# A minibinder against a bacterial cyclic nucleotide-binding domain

An arginine stood out at the site, its long, positively charged side chain lying where a helix met a patch of strands and loops. It belonged to the target, a bacterial cyclic nucleotide-binding domain-containing protein. The structures and outcomes described here came from a computational model and remain plausible but untested predictions.

Target sequence: MQETPYLKDRSDLIEIIRKIPFLRSYSDMQLLDILSLSKMRKFAPGERITREGELDSWLYIILSGEVIISNLGTAIAMISSPGSTIGEMAIVDGEPRSASVDATAETTTLAIDMSVTERMSDAGRERFDAVFYRLLAKILVDRLRKTSHELSQARDNIKELTDAILLQQTETKK

Starting binder sequence: MSIEDLSEEMYNELLDIAERYYDKKITAKEAAKEFAEVFKKYGYDSLEFQIEAAQELYLRVVIFKNGLYHV

Modelled complex:
Amino acid sequence: MQETPYLKDRSDLIEIIRKIPFLRSYSDMQLLDILSLSKMRKFAPGERITREGELDSWLYIILSGEVIISNLGTAIAMISSPGSTIGEMAIVDGEPRSASVDATAETTTLAIDMSVTERMSDAGRERFDAVFYRLLAKILVDRLRKTSHELSQARDNIKELTDAILLQQTETKK
Amino acid sequence: MSIEDLSEEMYNELLDIAERYYDKKITAKEAAKEFAEVFKKYGYDSLEFQIEAAQELYLRVVIFKNGLYHV
């Protein structure tokens, strides 16, 4: 894994990260705040991004690449869409990572370090908390909408398949 | 009985059917015919298990292809 220093005062990166859909509406100052907590991290194919069971305060936004999510050694999901996130749940609830995440292709991320806010003044922490919780809300809304849509489509397609299986059996037994 | 009890070969044959149905490369009717043929090939005759396997494998394809796991 290769990483940059923290991206403090990197105004040159504002328009690059604004291309991420849920960051688009943030002000320049808010994007600078996010960058000041962040590093660019690049993972080679096969490199681990998060390990199941570890306490970890990094939020990852995929800029490019592909990752696989595994639980107890079993691959359960694959993510390749730019703007997809990893690790927001553990940050909200403080629980260990629920799954391992590994890069399957060269993967570049914006990695946001939430542990940095613990060393801030109360005023600084309140400012970053406001930006961060708005970010999490946008991420969670997008995920909920996608999950609700996919659940609805899956239910319809499963019903169609089940009906076809039942019909196939009656035709076979004729 | 559950899909974990199936041989790796049978599991992969059924998963391929579910994936092609998800990708809209085959219709529900075509998928149902293929599921029945695979179940017959491996000596299973439980309609209930066939329905359960098809539903679960289809859902696994949906979850996997859409990244529907929150970390």
């Amino acid at each position: 894994m290769q990483e940059t220093p923290y991206l403090k005062d990197r105004s040159d990166l504002i328009e690059i990260i604004r291309k991420i859909p849920f960051l688009r509406s943030y002000s320049d100052m808010q994007l600078l705040d996010i960058l000041s907590l962040s590093k660019m991290r690049k993972f080679a194919p096969g490199e681990r991004i998060t390990r199941e069971g570890e306490l970890d305060s990094w939020l990852y936004i995929i800029l490019s690449g592909e990752v696989i999510i595994s639980n107890l050694g079993t691959a359960i999901a694959m993510i390749s869409s730019p703007g997809s996130t990893i690790g927001e749940m553990a940050i909200v609830d403080g629980e260990p990572r629920s799954a391992s995440v590994d890069a399957t292709a060269e993967t570049t991320t914006l990695a946001i370090d939430m542990s940095v806010t613990e060393r801030m003044s109360d005023a600084g922490r309140e400012r970053f908390d406001a930006v961060f919780y708005r970010l999490l809300a946008k991420i969670l809304v997008d995920r909920l909408r996608k999950t609700s849509h996919e659940l609805s489509q899956a239910r319809d397609n499963i019903k169609e398949l089940t009906d076809a299986i039942l019909l196939q059996q009656t035709e076979t037994k004729k | 009985m559950s899909i974990e009890d199936l041989s790796e070969e049978m599991y992969n044959e059924l998963l391929d059917i579910a994936e092609r149905y998800y990708d809209k490369k085959i219709t529900a009717k075509e998928a149902a015919k293929e599921f029945a043929e695979v179940f017959k090939k491996y000596g299973y005759d439980s309609l209930e298990f066939q329905i359960e396997a098809a539903q679960e494998l289809y859902l696994r394809v949906v979850i996997f292809k859409n990244g529907l796991y929150h970390v």

The 71-residue binder laid its three helices along the target's helical stretch from A154 to Q169, while its tail reached the target's strands and the arginine, R143. Each mutant was built on and compared with the reference, the best design up to that point. Swaps always refer to binder residues.

## 1. A32Y, F64V and N66Q

Following A32Y, F64V and N66Q, predicted binding was greatly reduced. In the reference, binder A32 sat against target A164 and I165, F64 covered the target's I68, I76, A77 and M78, and N66 touched its E150. The mutant could not be placed reliably, so crowding at 32 and lost coverage at 64 were only possible explanations.

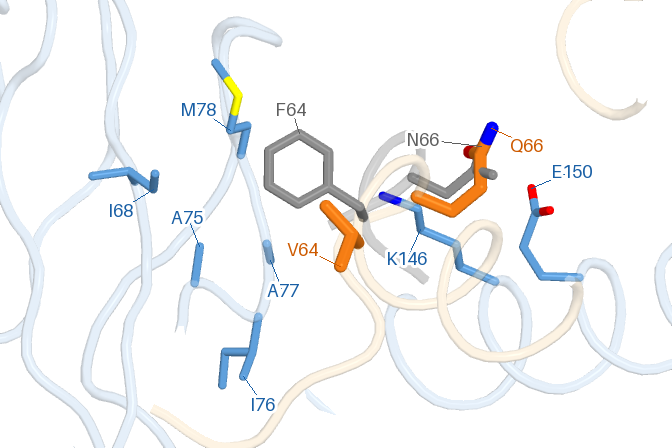
F64V and N66Q near target I68, I76, M78 and E150, with old side chains gray, new ones orange and target residues blue. Here and below, any dashes link polar atoms that lie close in one sampled model; the text goes by what most predictions agree on, which may be fewer bonds.

## 2. Q55E and F64V

With Q55E and F64V, modelled binding deteriorated. Binder E55, in helix 3, still touched target I158 but lost the glutamine's hydrogen bond to T162. V64 only grazed the target strand and gave up a backbone hydrogen bond with its M78, suggesting that valine was too small for this nonpolar patch.

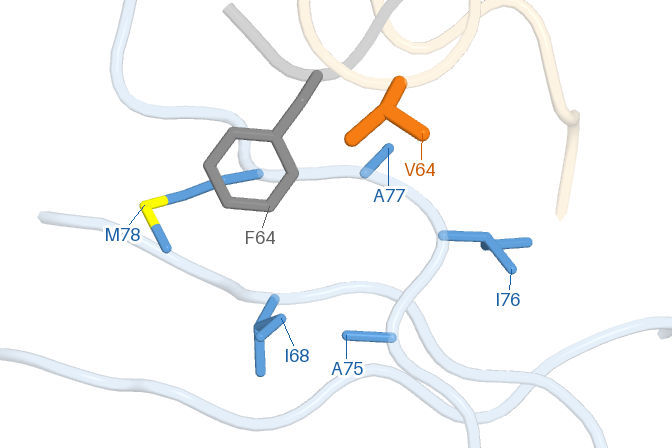
F64V beside target I68, I76, A77 and M78.

## 3. A28N, K33T and L68D

The A28N, K33T and L68D mutant was predicted to lose affinity. In helix 2, N28 and T33 gained hydrogen bonds to the target's E160 backbone and Q168, respectively. In the tail, however, L68 had rested on target K146 and E150, whereas D68 merely brushed T147. A short acid probably suited the neighbourhood of a glutamate poorly.

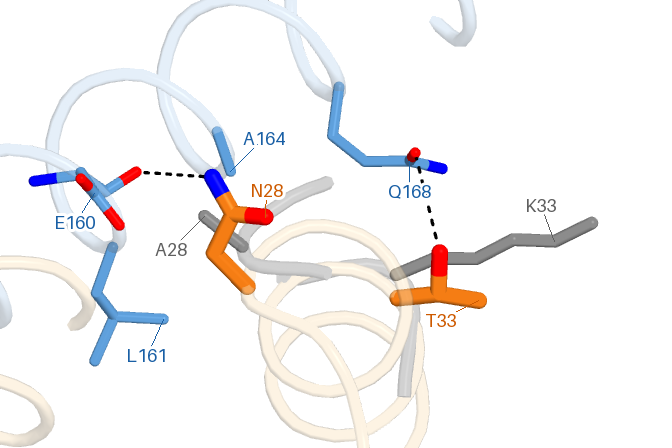
A28N and K33T with target E160, A164 and Q168.

## 4. N66W and G67V

For N66W and G67V, the computed consequence was weaker binding. Binder W66 left target E150 to pack against and hydrogen-bond with T147. V67 lost the glycine's light contacts, and binder F64 slipped off target I68 and A77. The added bulk may have disturbed the junction between helix and tail.

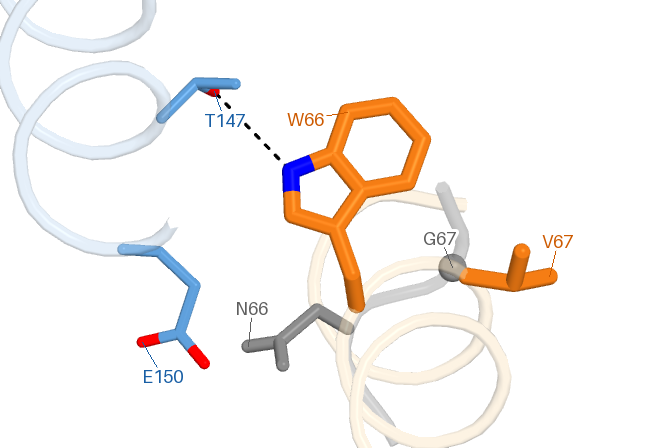
N66W and G67V near target T147 and E150, with the old binder laid onto the new pose.

## 5. A28L, I51A and L68E

Next to the reference, the A28L, I51A and L68E mutant was predicted to bind far worse. No dependable complex emerged. Alanine would be expected to forfeit much of I51's packing on target T162, I165 and L166, and L68E would put an acid beside target E150. Neither effect could be separated from that of A28L near target E160.

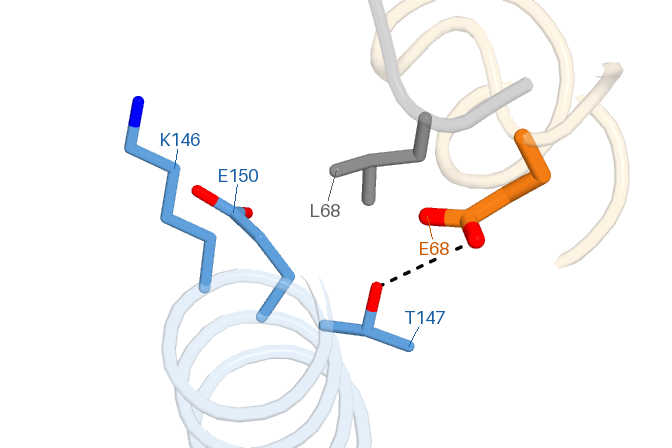
L68E with target K146, T147 and E150.

## 6. A36G, Q50R and A54S

After A36G, Q50R and A54S, predicted binding fell. Binder R50 exchanged packing on target I165 for a hydrogen bond to Q169, and S54 held target L161 more loosely than alanine had. Binder I51 also lost target T162 and I165. Position 36 stayed marginal, although glycine can weaken a helix. Thinner nonpolar packing was a likely cost.

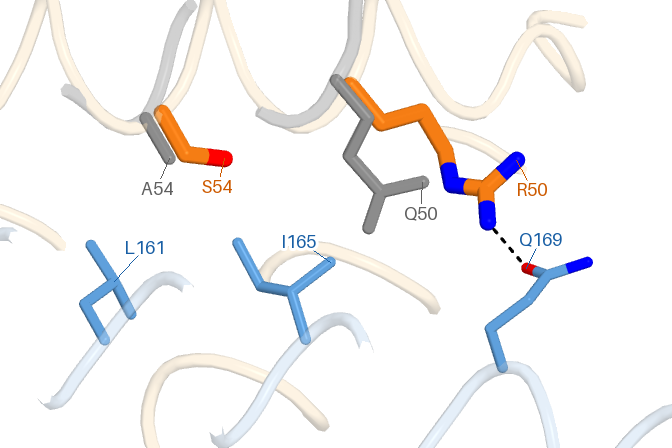
Q50R and A54S facing target L161, I165 and Q169.

## 7. A54Q and F64Y

With A54Q and F64Y, modelled binding improved. Binder Q54 kept target L161, reached I165 and hydrogen-bonded to T162, while binder Q55 lost its own bond to that threonine. Y64 preserved the phenylalanine's contacts. Glutamine's longer reach may have filled the interface better, though neither swap was tested alone. Both entered the new reference.

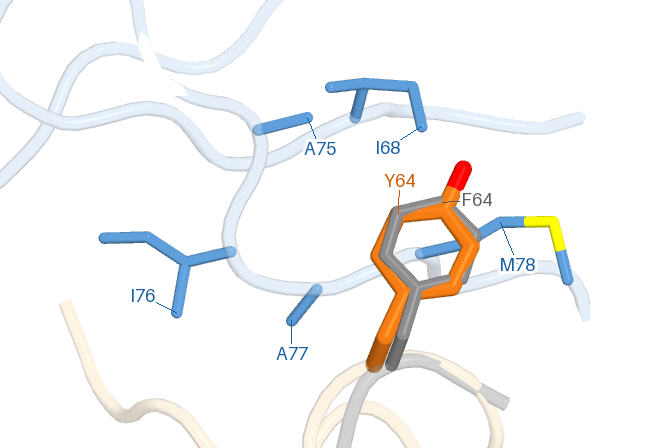
F64Y against target I68, I76, A77 and M78.

## 8. Y58D and K65P

The Y58D and K65P mutant was expected to lose much of its affinity, and the model found no convincing placement. Binder Y58 had spanned target A154, N157 and I158, hydrogen-bonding to N157, a reach aspartate could hardly match. K65 had only skimmed target M78, but proline there could have distorted helix 3.

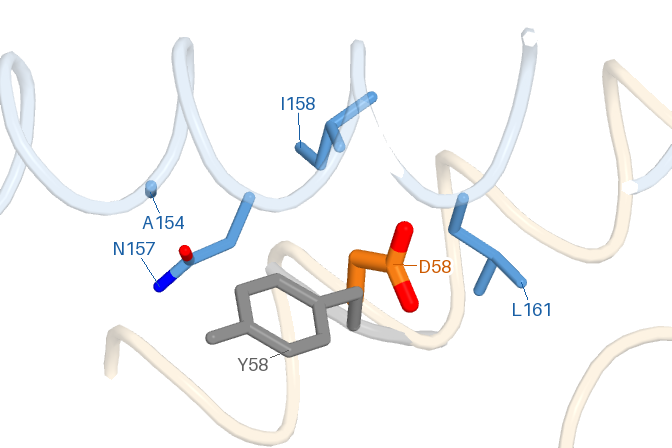
Y58D near target A154, N157 and I158, with the mutant laid onto the earlier design's pose.

## 9. M1P, Y64F and Y69A

For M1P, Y64F and Y69A, the computed result was poorer binding. Position 1 made no lasting contact, and F64 kept everything the tyrosine had touched. Binder Y69 had packed against target I69, I76 and A99, but alanine retained only I76. That missing ring seemed the likeliest cause.

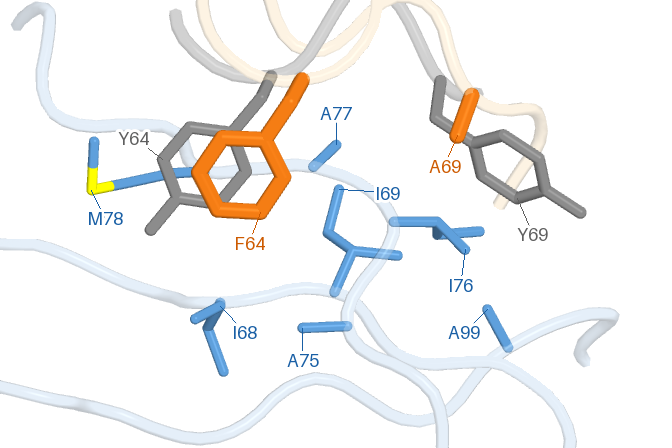
Y64F and Y69A among target I68, I69, I76, M78 and A99.

## 10. F35I, L47E and H70A

Compared with the reference, the F35I, L47E and H70A mutant was predicted to bind better. Binder I35 added target I165 to its contact with L161. E47 gave up target L166 but gained a salt bridge to K173 and a backbone hydrogen bond to Q169. A70 lost the histidine's hydrogen bond to target R143 yet still packed on M89 and R143. Broader packing and charge pairing may both have helped, and all three swaps were carried forward.

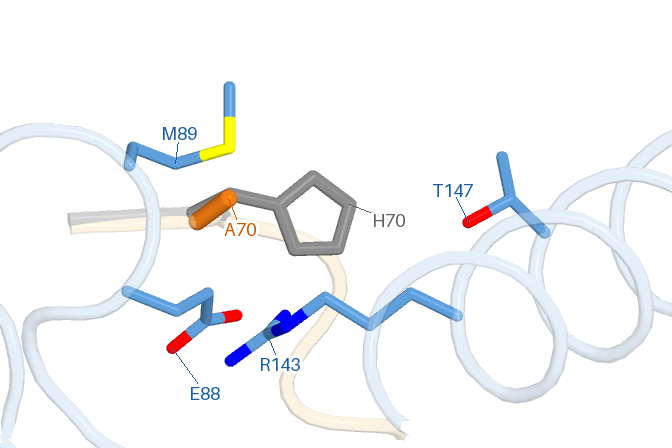
H70A beside target M89 and R143.

## 11. E47D and L68F

Following E47D and L68F, predicted binding dropped sharply. Binder D47 kept the glutamate's contacts, including the salt bridge. F68 moved from target K146 toward T147, while binder N66 lost a backbone bond to K146 and A70 left target R143. The ring may have displaced the tail, although these shifts hardly explained so large a drop.

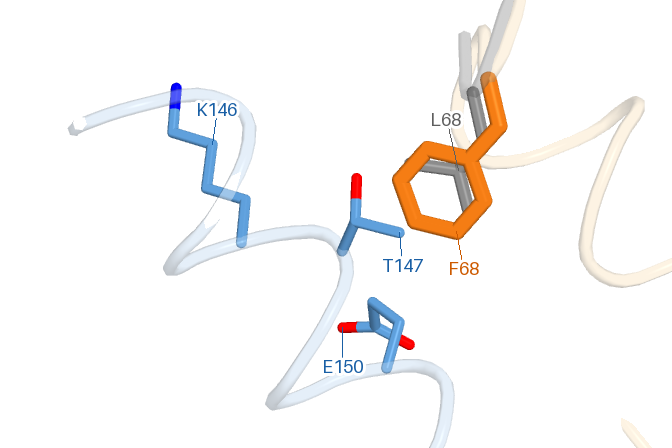
L68F with target K146, T147 and E150.

## 12. I35Q, E47R and A70K

With I35Q, E47R and A70K, modelled binding declined. Binder Q35 lost target L161, and R47 lay against target K173 without the salt bridge. K70 left target R143 and paired with D93, but binder V71 lost backbone bonds to target E88 and M89. The new ion pair apparently did not repay these losses.

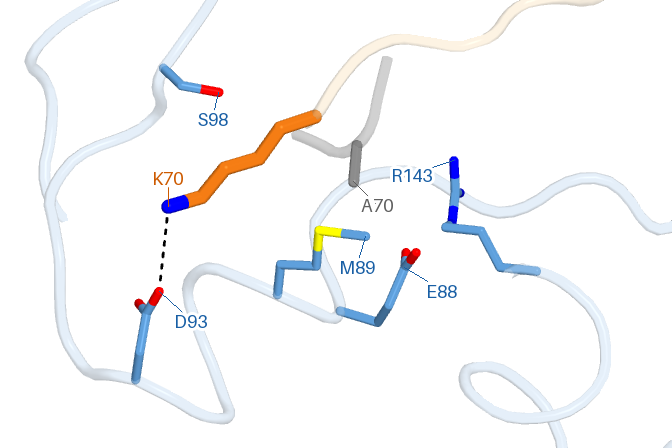
A70K near target M89, D93, S98 and R143.

## 13. Y21H and K29F

The Y21H and K29F mutant was predicted to keep roughly the reference's affinity. In helix 1, H21 stayed on target L161 but lost the tyrosine's hydrogen bonds to N157 and E160, suggesting that they were dispensable. F29, like the lysine, scarcely reached target A164. Neither swap was retained.

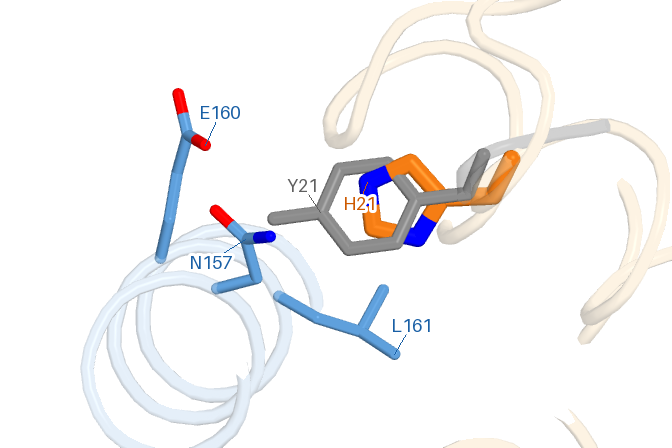
Y21H facing target N157, E160 and L161.

## 14. A36S, N66H and V71Q

For A36S, N66H and V71Q, the computed outcome was much weaker binding. Binder S36 touched target Q168, and H66 traded a backbone bond to K146 for a hydrogen bond to E150. The terminal V71 had nestled among target I69, I86 and V101, its backbone bonded to G87, E88 and M89. Glutamine kept only I86, probably being too long and polar for the pocket.

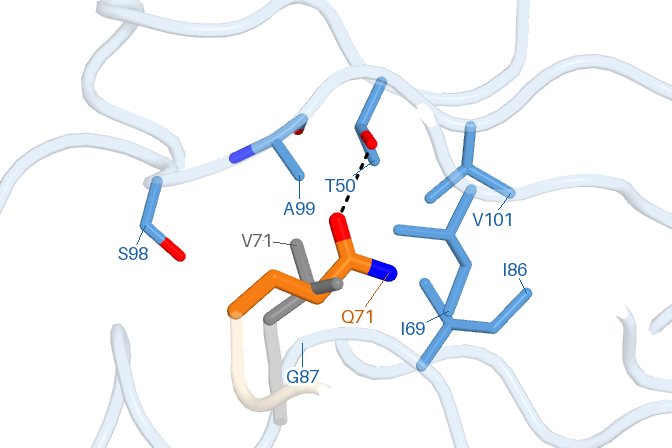
V71Q among target I69, I86, G87 and V101.

## 15. E47Q and G67V

Beside the reference, the E47Q and G67V mutant was expected to bind far worse. Neutral Q47 lost the salt bridge to target K173. V67 gained contacts with target I79 and R143, but binder Y64 lost target I68 and A70 lost its backbone bond to S98. As in mutant 4, valine at 67 may have unsettled its neighbours.

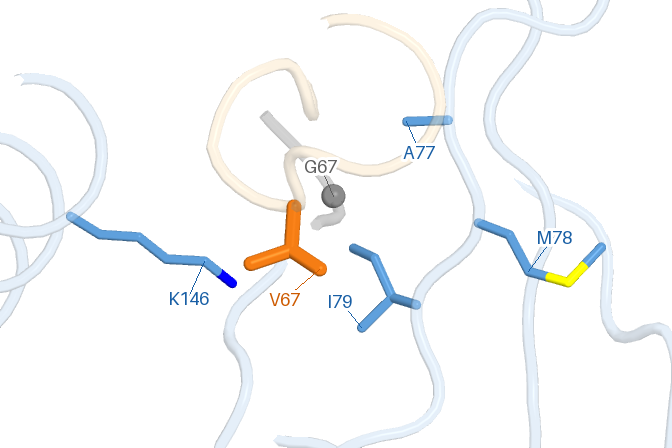
G67V near target A77, M78, I79 and K146.

## 16. I35G, I51L and L59T

After I35G, I51L and L59T, predicted binding was greatly diminished. Binder G35 abandoned target L161 and I165, L51 no longer reached L166, and T59 only grazed I158, where leucine had packed. All three swaps reduced coverage of the target helix's nonpolar face, which plausibly explained the loss.

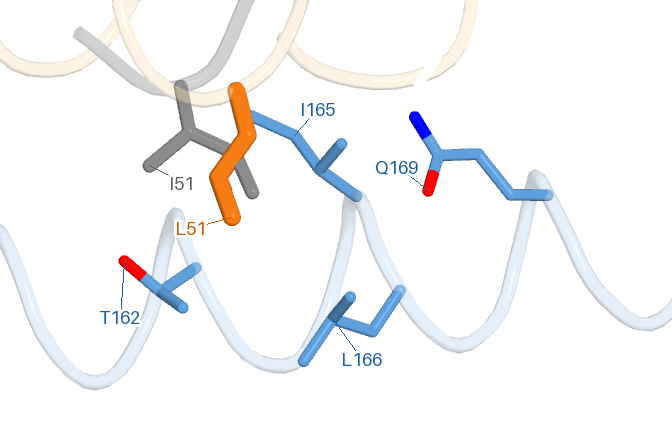
I51L against target T162, I165 and L166.

## 17. Y21N, E47A and Y58S

With Y21N, E47A and Y58S, modelled binding deteriorated severely, leaving no trustworthy pose. The swaps removed two rings that had flanked target N157 and the charge that had paired with K173. Since histidine had been tolerated at 21, suspicion fell more on 58, also shortened in mutant 8, but the evidence was indirect.

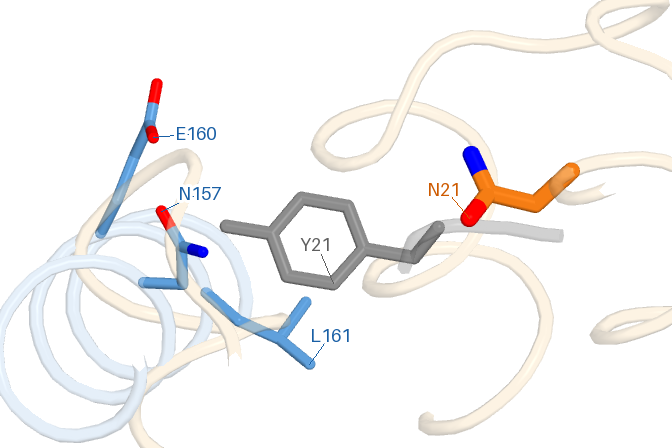
Y21N near target N157, E160 and L161, with the mutant laid onto the earlier design's pose.

## 18. Q55M, L68M and Y69R

The Q55M, L68M and Y69R mutant was predicted to lose affinity heavily. Binder M55 lost the hydrogen bond to target T162, which the reference had regained, and M68 shifted from target K146 to T147. R69 left target I76 and A99 and, despite new hydrogen bonds, lay close to target R143, where like charges probably repelled.

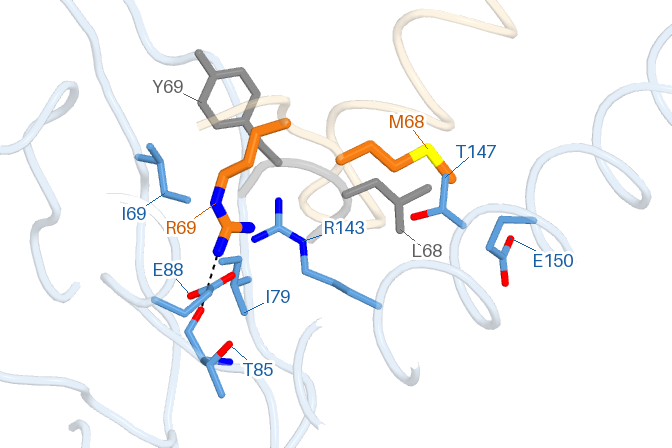
Y69R and L68M near target I69, T85, R143, T147 and E150.

## What the target wanted

The best design was mutant 10, carrying F35I, L47E, A54Q, F64Y and H70A, and it was predicted to bind better than the start.

Final binder sequence: MSIEDLSEEMYNELLDIAERYYDKKITAKEAAKEIAEVFKKYGYDSEEFQIEAQQELYLRVVIYKNGLYAV

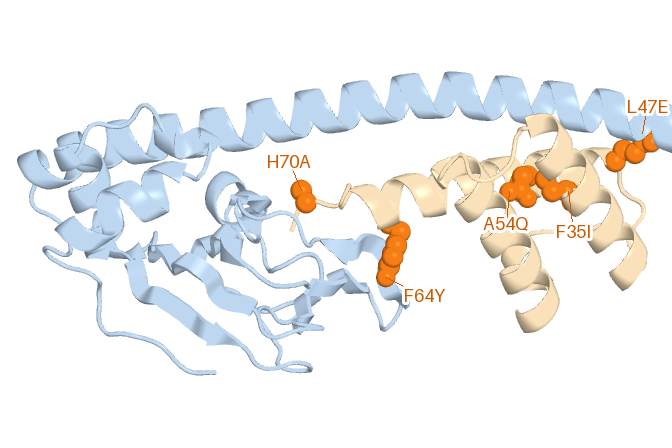
The final complex, with the target pale blue, the binder pale orange and the changed side chains as orange spheres.

Because swaps always came in groups, preferences at single positions remained inferences. Along the target's I158, L161, I165 and L166, the predictions favored continuous packing by binder I35, I51, Q54 and L59. They also favored a ring at binder 58, glutamine at 55 beside target T162, and glutamate at 47 opposite target K173.

At the target's strands and loops, they favored aromatic binder residues at 64 and 69, glycine at 67, leucine at 68, alanine at 70 and a terminal valine with its backbone bonds intact. They argued against shrinking the nonpolar anchors, adding bulk at 66 or 67, and placing an acid near target E150 or a positive charge near target R143. New hydrogen bonds seldom appeared to make up for lost packing.